A nanobody against a 2OG-Fe(II) oxygenase from Pricia antarctica

The site on this 2OG-Fe(II) oxygenase superfamily protein from Pricia antarctica posed a mixed chemical problem. Aromatic side chains and strand backbone lay among polar loops and charged residues, so a binder had to cover greasy surface while finding partners for the polar groups beside it. All structures and outcomes here were computed by modelling, and none was measured.

Target: MEIVPSGERGTNTFYDRENDYLDIHRDIDKCDLTLITCLYSALPPNSANGLLYLYLERQNEDLSSIYADRFWGYRTIALKPGQSILLQGGLVPNGINPMQANHRRIISALCYKRIS

Starting nanobody: QVQLVESGGGLVQTGGSLRLSCAASGRTSGILEVGWFRQAPGKEREFVSSIMWIGGITFYANSVKGRFTISRDNAKNTVYLQMNSLKAEDTAVYYCAAEAVDDPDEEIQIPEVYWGQGTQVTVSS

Backbone model:
């Protein structure tokens, strides 16, 4: 598999307001692969705040089907500062669990395109 | 690691209301989402409604939108399903389910689904 940067700027997303979250979605068309990095996290220990969830087993479903039956087919990822994952975000439905008040996370997302 | 106890089921006339409760106990810090499913005799279990444990964001099946309301009492670790304008088609055993991770600090996990014992809702004409 050969990849190149997409040419799009990456994003830094600040999760610092009550109920900040990212609903189930697929990444934009230019992102065959998304490198997701946790840059900062001030979360209470032993909590589900801000967990990344990935519907790895449901890549071929319409999002409406996933909304209608949300309780299966996903994994959670607790990224710590400096940790990254590489995700086929244009294919894998994904999101970020809500945040409680007075907590903060900063997530970087970089896009890559496949050329082969 | 999560125990769920449902209550509030019963017999009600068409057009009536019931409120179901689901009390969560045990290792509740890893709960991601709590929801209600129902199963009528001879049918597959179907999703009814759910609420994110953190933030309280709610989801509904199309068949119950506008009639059912899900909510959470944070102090009691309890989720409620207010069911209004009940129809015969709502007759089923209603199950509370929670999706949770055992250790939220663990880097990668497959969430487990925990189920209650179910509570019967019967809507008579």
């Amino acid at each position: 598999m050969e990849i190149v940067p997409s040419g799009e700027r990456g994003t830094n997303t600040f999760y610092d307001r009550e109920n900040d979250y990212l609903d189930i979605h697929r990444d934009i068309d230019k992102c065959d692969l998304t490198l997701i990095t946790c840059l900062y996290s001030a979360l209470p220990p032993n909590s589900a705040n801000g967990l990344l969830y990935l519907y790895l087993e449901r890549q071929n479903e319409d999002l409406s089907s996933i909304y209608a039956d949300r309780f299966w087919g996903y994994r959670t990822i607790a990224l710590k500062p400096g940790q990254s994952i590489l995700l086929q975000g244009g294919l894998v439905p994904n999101g970020i669990n809500p945040m409680q008040a007075n907590h903060r996370r900063i997530i970087s997302a970089l896009c890559y395109k496949r050329i082969s | 690691q999560v125990q769920l106890v449902e209550s509030g089921g019963g017999l009600v006339q068409t057009g009536g209301s019931l409120r179901l409760s689901c009390a969560a106990s045990g290792r509740t810090s890893g709960i991601l989402e709590v929801g209600w499913f129902r199963q009528a005799p001879g049918k597959e279990r179907e999703f009814v409604s759910s609420i994110m444990w953190i933030g309280g964001i709610t989801f509904y099946a199309n068949s119950v939108k506008g009639r059912f309301t899900i909510s959470r009492d944070n102090a009691k670790n309890t989720v409620y399903l207010q069911m209004n304008s009940l129809k015969a088609e709502d007759t089923a055993v209603y199950y509370c389910a929670a999706e949770a991770v055992d250790d939220p600090d663990e880097e990668i996990q497959i969430p487990e689904v925990y189920w209650g014992q179910g509570t019967q809702v019967t809507v008579s004409s």

Numbering is sequential along each chain rather than by an antibody scheme. Substitutions were all in the nanobody, and each mutant was compared with its parent, the best design up to then.

1. After substitution of serine 29 to leucine in CDR1, the model showed parity in affinity with the parent. Both side chains only grazed the target loop around Asn46, so leucine apparently found little to bury. The serine stayed.

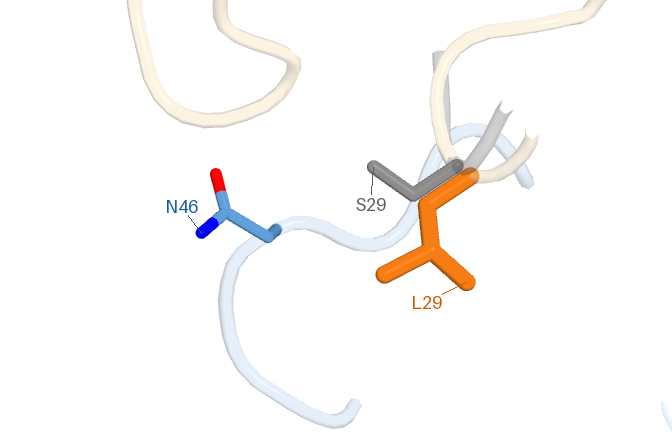
Serine 29 to leucine near target Asn46, with the old side chain gray, the new one orange and target residues blue. These views use one predicted model apiece and draw its polar contacts as dashes; the text follows the consensus of the predictions, so the two can differ.

2. With serine 29 to tyrosine, glycine 30 to asparagine, phenylalanine 59 to glycine and proline 111 to alanine, the mutant was predicted to bind less avidly. It could not be placed reliably on the target, leaving its contacts unknown. Removing the packing of Phe59 on target Tyr67 and Arg70, and of Pro111 on target Tyr74 and Thr76, was a plausible cause.

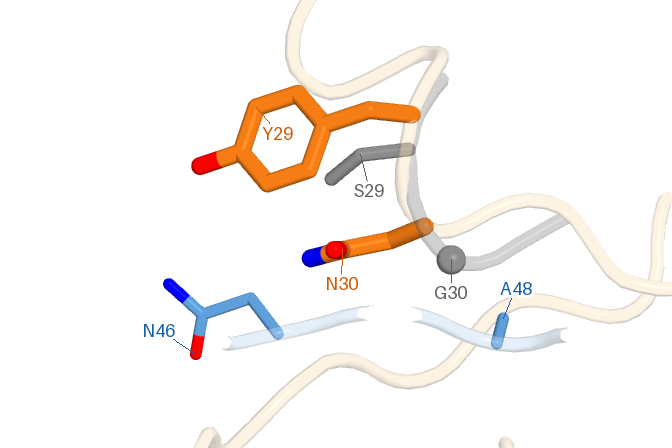
Serine 29 to tyrosine and glycine 30 to asparagine, with target Asn46 and Ala48.

3. Phenylalanine 59 to tyrosine in CDR2, together with glutamate 107 to tyrosine in CDR3, favored binding in the model. Tyr59 kept the packing on target Tyr67 and Arg70 and added a hydrogen bond to Asp23. Tyr107 retained the backbone pairing with target Ala78, traded a hydrogen bond to Gln83 for one to the Ser84 backbone, and lay against Ile77 and Leu79. Each ring seemed to suit a spot combining nonpolar surface with a polar partner, though their contributions were not separated. Both were carried forward.

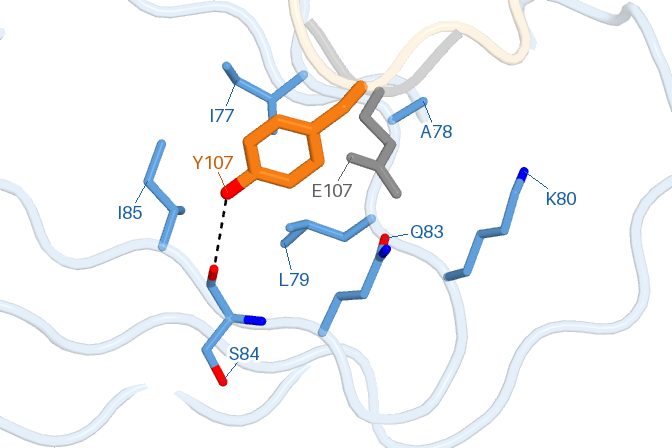
Glutamate 107 to tyrosine, with target Ile77, Ala78, Leu79, Gln83 and Ser84.

4. With proline 104 to tyrosine and glutamine 109 to tyrosine, both in CDR3, the predicted grip loosened greatly. Pro104 had nestled against target Asn46 and Ser47, whereas tyrosine merely brushed Asn46. Tyr109 preserved the backbone bond to target Thr76, but the binder's Leu32, Ile54 and Val101 lost contacts, suggesting that the added bulk had unsettled the loops.

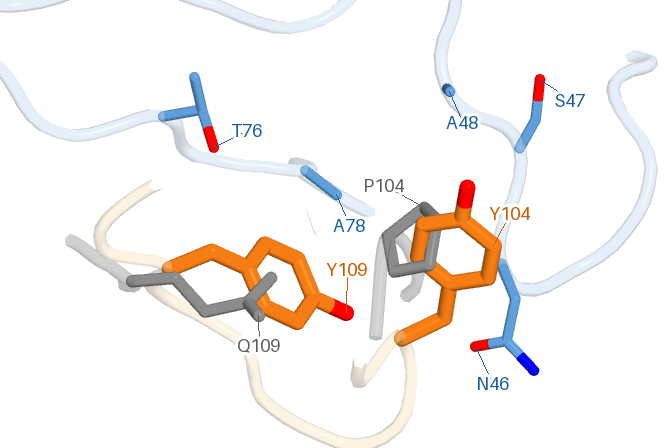
Proline 104 and glutamine 109 to tyrosine, with target Asn46, Ser47 and Thr76.

5. Predicted binding by the tyrosine 59 to leucine mutant trailed that of the parent. Leucine still packed on target Tyr67 and Arg70 but lost both the packing and the hydrogen bond at Asp23. This lone substitution argued for the value of tyrosine's ring and hydroxyl here.

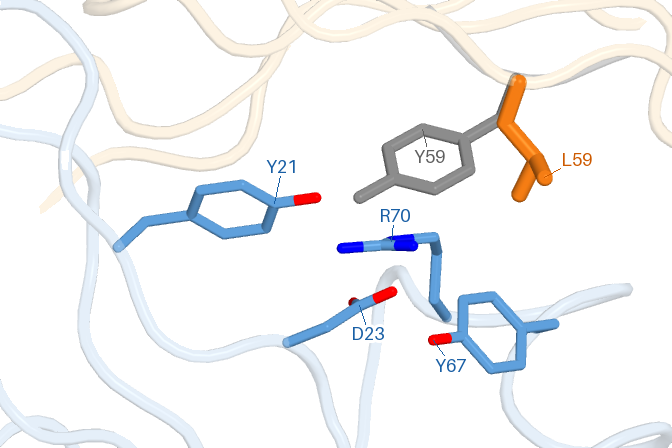
Tyrosine 59 to leucine, with target Asp23, Tyr67 and Arg70.

6. In the mutant with glycine 55 to alanine in CDR2 and valine 101 to glutamine in CDR3, modelled recognition was far poorer. Ala55 met target Pro98 but gave up glycine's backbone hydrogen bond to Asn19, and Gln101 replaced packing on target Thr76 with a hydrogen bond. The binder's Leu32 and Glu33 also lost packing on target Tyr74 and Arg70, so the new contacts may have come at the expense of the overall fit.

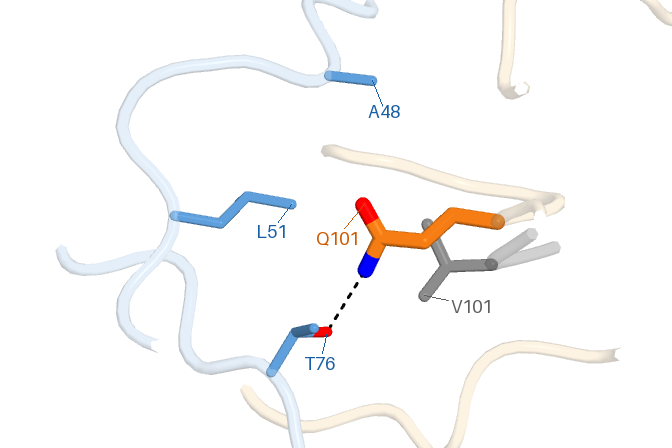
Valine 101 to glutamine, with target Ala48, Leu51 and Thr76.

7. After serine 29 to glutamine, aspartate 105 to tyrosine, glutamate 106 to methionine and tyrosine 107 to aspartate, the mutant showed a loss in predicted affinity. Positions 29 and 106 remained peripheral, while Tyr105 exchanged the contacts with target Asn46 for packing on Pro45. Asp107 formed a salt bridge with target Lys80 but abandoned Ile77, Leu79 and Ser84, probably a poor trade since water competes for exposed charges.

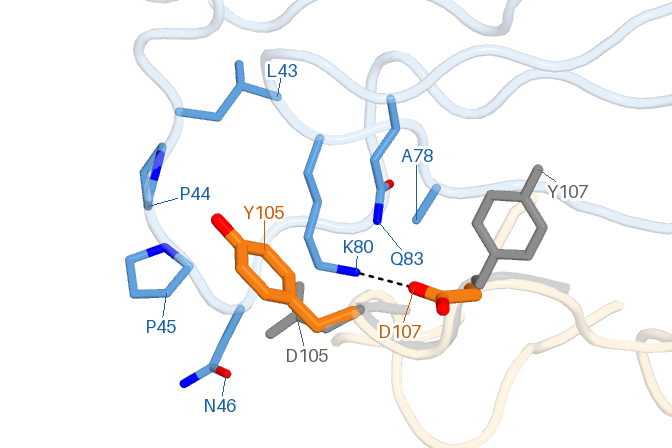
Aspartate 105 to tyrosine and tyrosine 107 to aspartate, with target Pro45, Asn46, Ala78 and Lys80.

8. With leucine 32 to arginine in CDR1 and alanine 98 to valine in CDR3, the binder was expected to bind less avidly. Arg32 still packed on target Tyr74, and position 98 still only skimmed Phe71. The damage perhaps lay nearby, where the binder's Glu99 lost its hydrogen bond to target Tyr74 and Val101 left target Thr76.

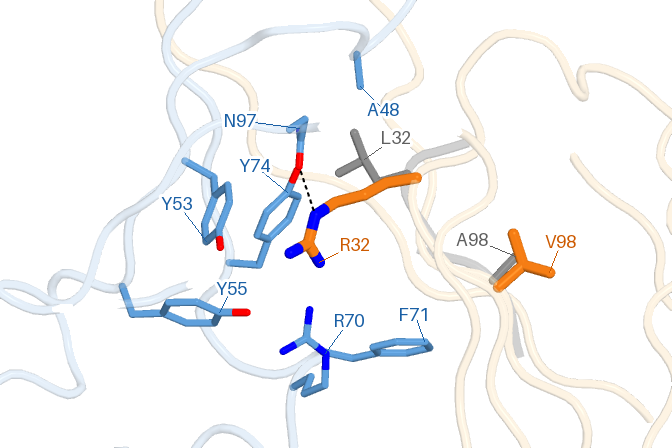
Leucine 32 to arginine and alanine 98 to valine, with target Phe71 and Tyr74.

9. Aspartate 105 to asparagine with isoleucine 108 to proline, both in CDR3, disfavored binding in the model. Asn105 stayed hydrogen bonded to target Asn46, but Pro108 lost isoleucine's packing on target Arg75 and Ile77, and neighboring Tyr107 lost its backbone pairing with target Ala78. Proline, with its constrained backbone and no amide hydrogen, was the likelier cause in this strand-like stretch.

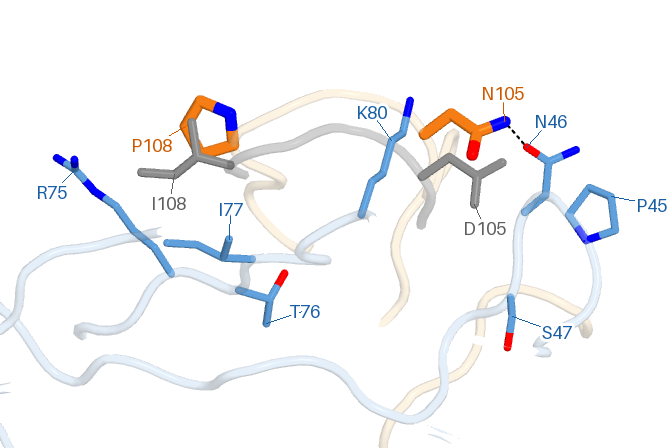
Aspartate 105 to asparagine and isoleucine 108 to proline, with target Asn46, Arg75, Thr76 and Ile77.

10. With glycine 55 to alanine and aspartate 105 to glycine, the computed grip loosened. Gly105 lost the hydrogen bond and packing at target Asn46. Ala55 again swapped target Asn19 for Pro98, and the binder's Ile54 came away from target Asn49 and Pro98. The recurrence cast suspicion on Ala55, although it was never tested alone.

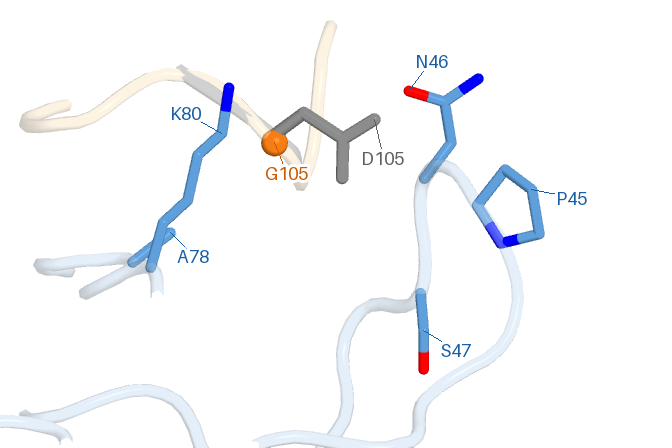
Aspartate 105 to glycine, with target Asn46, Ala78 and Lys80.

11. Predicted binding by the proline 104 to threonine mutant resembled that of the parent. Threonine kept the packing on target Asn46 and Ser47 and added a hydrogen bond to the Ser47 backbone, while the binder's Asp105 let go of Asn46. Gain and loss may have cancelled, and the proline stayed.

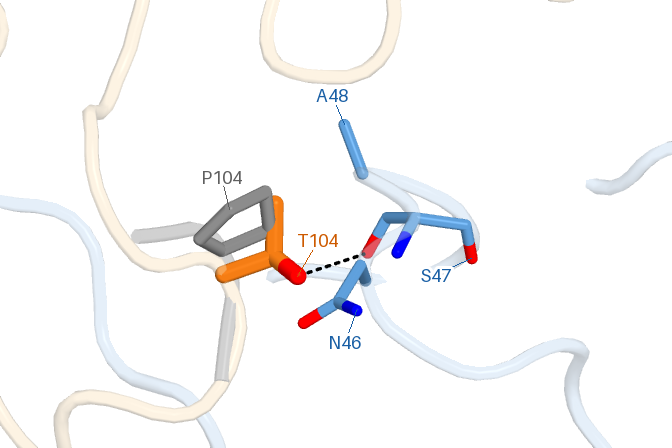
Proline 104 to threonine, with target Asn46, Ser47 and Ala48.

12. In the mutant with isoleucine 54 to methionine, valine 101 to isoleucine, aspartate 102 to glutamate and isoleucine 110 to glutamate, predicted recognition was better. Met54 kept target Asn49 and reached Gln100, leaving Ala48, Pro98 and Met99, while the binder's Met52 gained packing on target Tyr53 and Asn97. Ile101 touched the target only lightly, and Glu102 made no lasting contact. Glu110 added a salt bridge to the existing packing on target Arg75, despite the like charge of target Glu57 nearby. That ion pair was a plausible but unproven source of the gain. All four substitutions were carried forward.

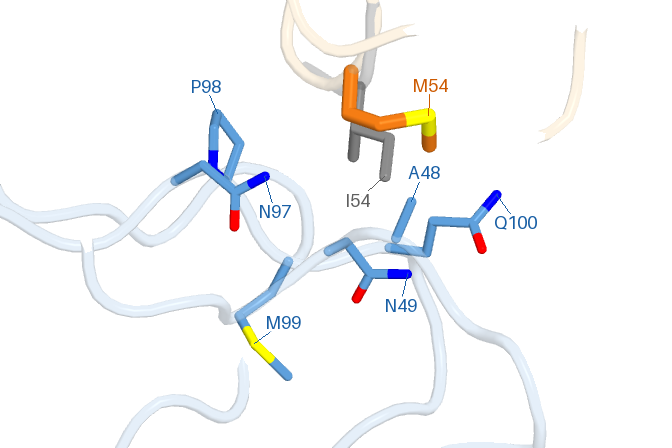
Isoleucine 54 to methionine, with target Ala48, Asn49, Pro98, Met99 and Gln100.

13. After aspartate 103 to asparagine in CDR3, predicted affinity stayed level with the parent's. Aspartate had only grazed target Asn46 and asparagine had no steady partner, so the charge seemed to matter little. The parent was retained.

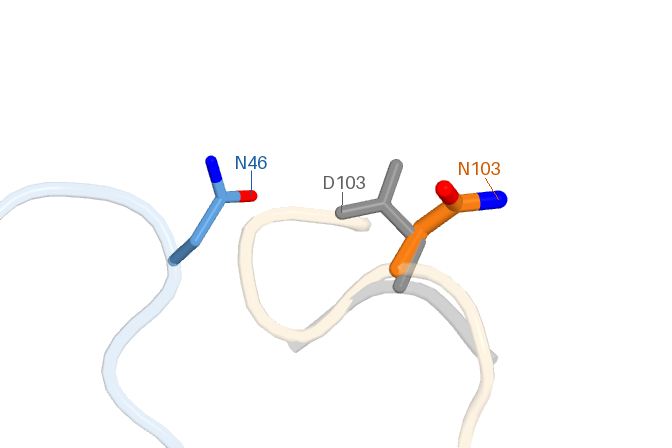
Aspartate 103 to asparagine, with target Asn46.

14. With glycine 35 to serine, methionine 52 to glutamine, tyrosine 107 to glutamine and isoleucine 108 to leucine, the mutant was predicted to bind less avidly. Ser35 had no stable contact, and Leu108 kept target Arg75 and Ile77 while adding backbone hydrogen bonds. However, Gln52 lost target Tyr53 and Asn97, and Gln107 lost target Leu79, Gln83 and Ser84. The polar amides probably covered these surfaces less well than methionine and tyrosine had.

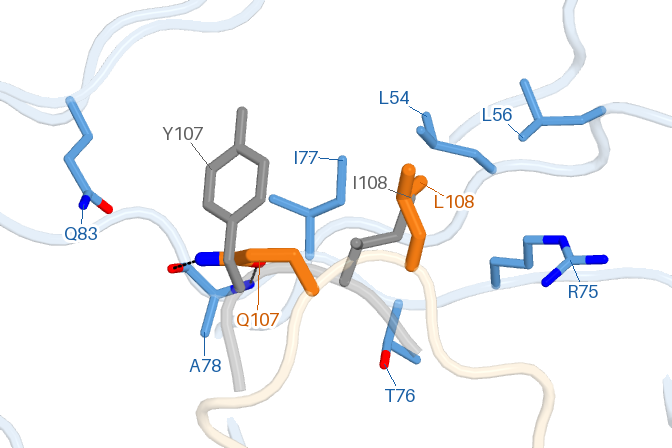
Tyrosine 107 to glutamine and isoleucine 108 to leucine, with target Arg75, Thr76, Ile77 and Ala78.

15. Leucine 32 to aspartate in CDR1 disfavored binding in the model. Aspartate hydrogen bonded to target Asn97 but no longer packed on Tyr74, and the binder's Met52 lost target Tyr53. Consistent with the earlier arginine mutant, this aromatic neighborhood appeared to prefer an uncharged, nonpolar partner.

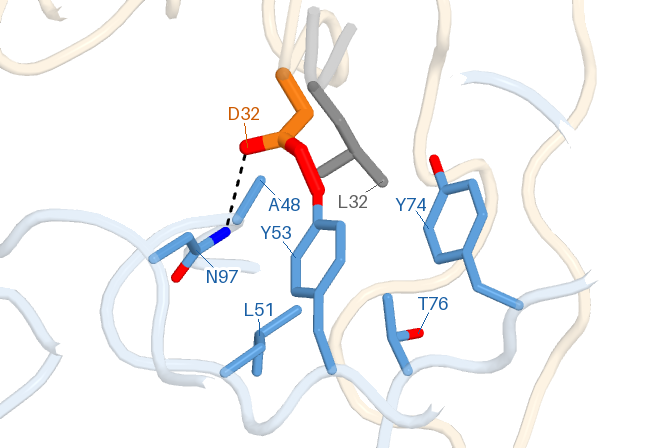
Leucine 32 to aspartate, with target Tyr53, Tyr74 and Asn97.

16. With glutamate 99 to threonine in CDR3, the predicted grip tightened. Threonine preserved the packing on target Phe71 and Tyr74 and the hydrogen bond to Tyr74, and framework Trp115 newly packed on target Trp72. It may have done glutamate's job without the cost of burying a charge among aromatic rings. The substitution was kept.

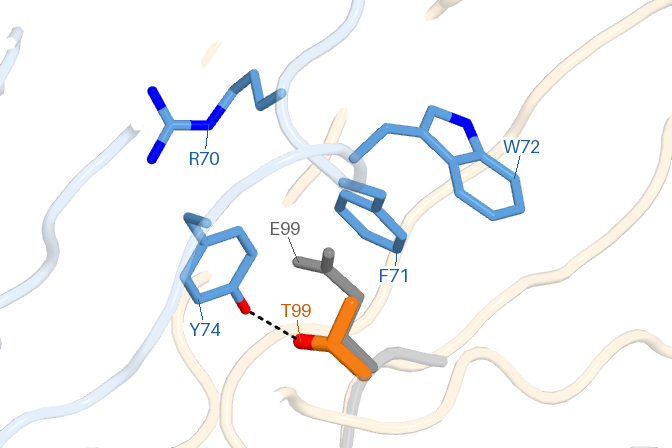
Glutamate 99 to threonine, with target Phe71, Trp72 and Tyr74.

This last mutant was the best design, carrying Met54, Tyr59, Thr99, Ile101, Glu102, Tyr107 and Glu110. It was predicted to bind far better than the starting nanobody, with moderate confidence in the modelled interface.

Final nanobody: QVQLVESGGGLVQTGGSLRLSCAASGRTSGILEVGWFRQAPGKEREFVSSIMWMGGITYYANSVKGRFTISRDNAKNTVYLQMNSLKAEDTAVYYCAATAIEDPDEYIQEPEVYWGQGTQVTVSS

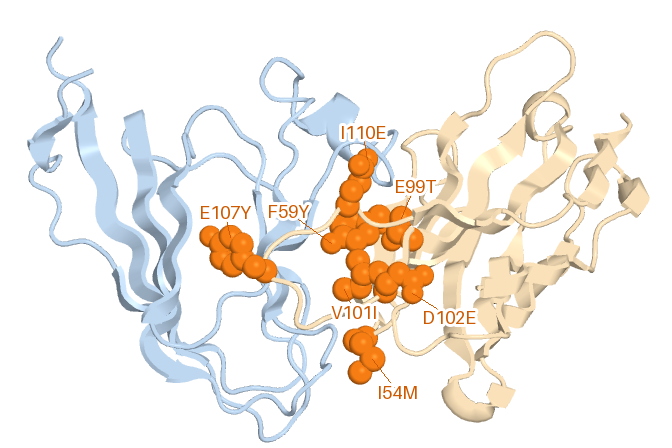
The final complex, with the target pale blue, the binder pale orange and side chains that differ from the start as orange spheres.

The predictions favored covering the target's Phe71, Trp72 and Tyr74 with mostly uncharged side chains: leucine at binder position 32 and threonine at 99, supported by Phe37, Pro111 and Trp115. Along the target strand and loop from Arg75 to Leu79, they favored backbone pairing through binder positions 107 and 109, with tyrosine at 107 and an aliphatic residue at 108. Tyrosine at 59 suited target Asp23, Tyr67 and Arg70, and methionine at 52 suited target Tyr53 and Pro98. The final design's salt bridges ran from Glu33 and Glu110 to target Arg70 and Arg75. Position 104 accepted compact proline or threonine, while 29 and 103 seemed to offer little.

The model disfavored aspartate at 32 and leucine at 59. Less certainly, because they came with other substitutions, it argued against arginine at 32, alanine at 55, glutamine at 52 or 101, bulk at 104, small polar residues at 107 and proline at 108. New polar contacts generally helped predicted binding only where the packing around them survived.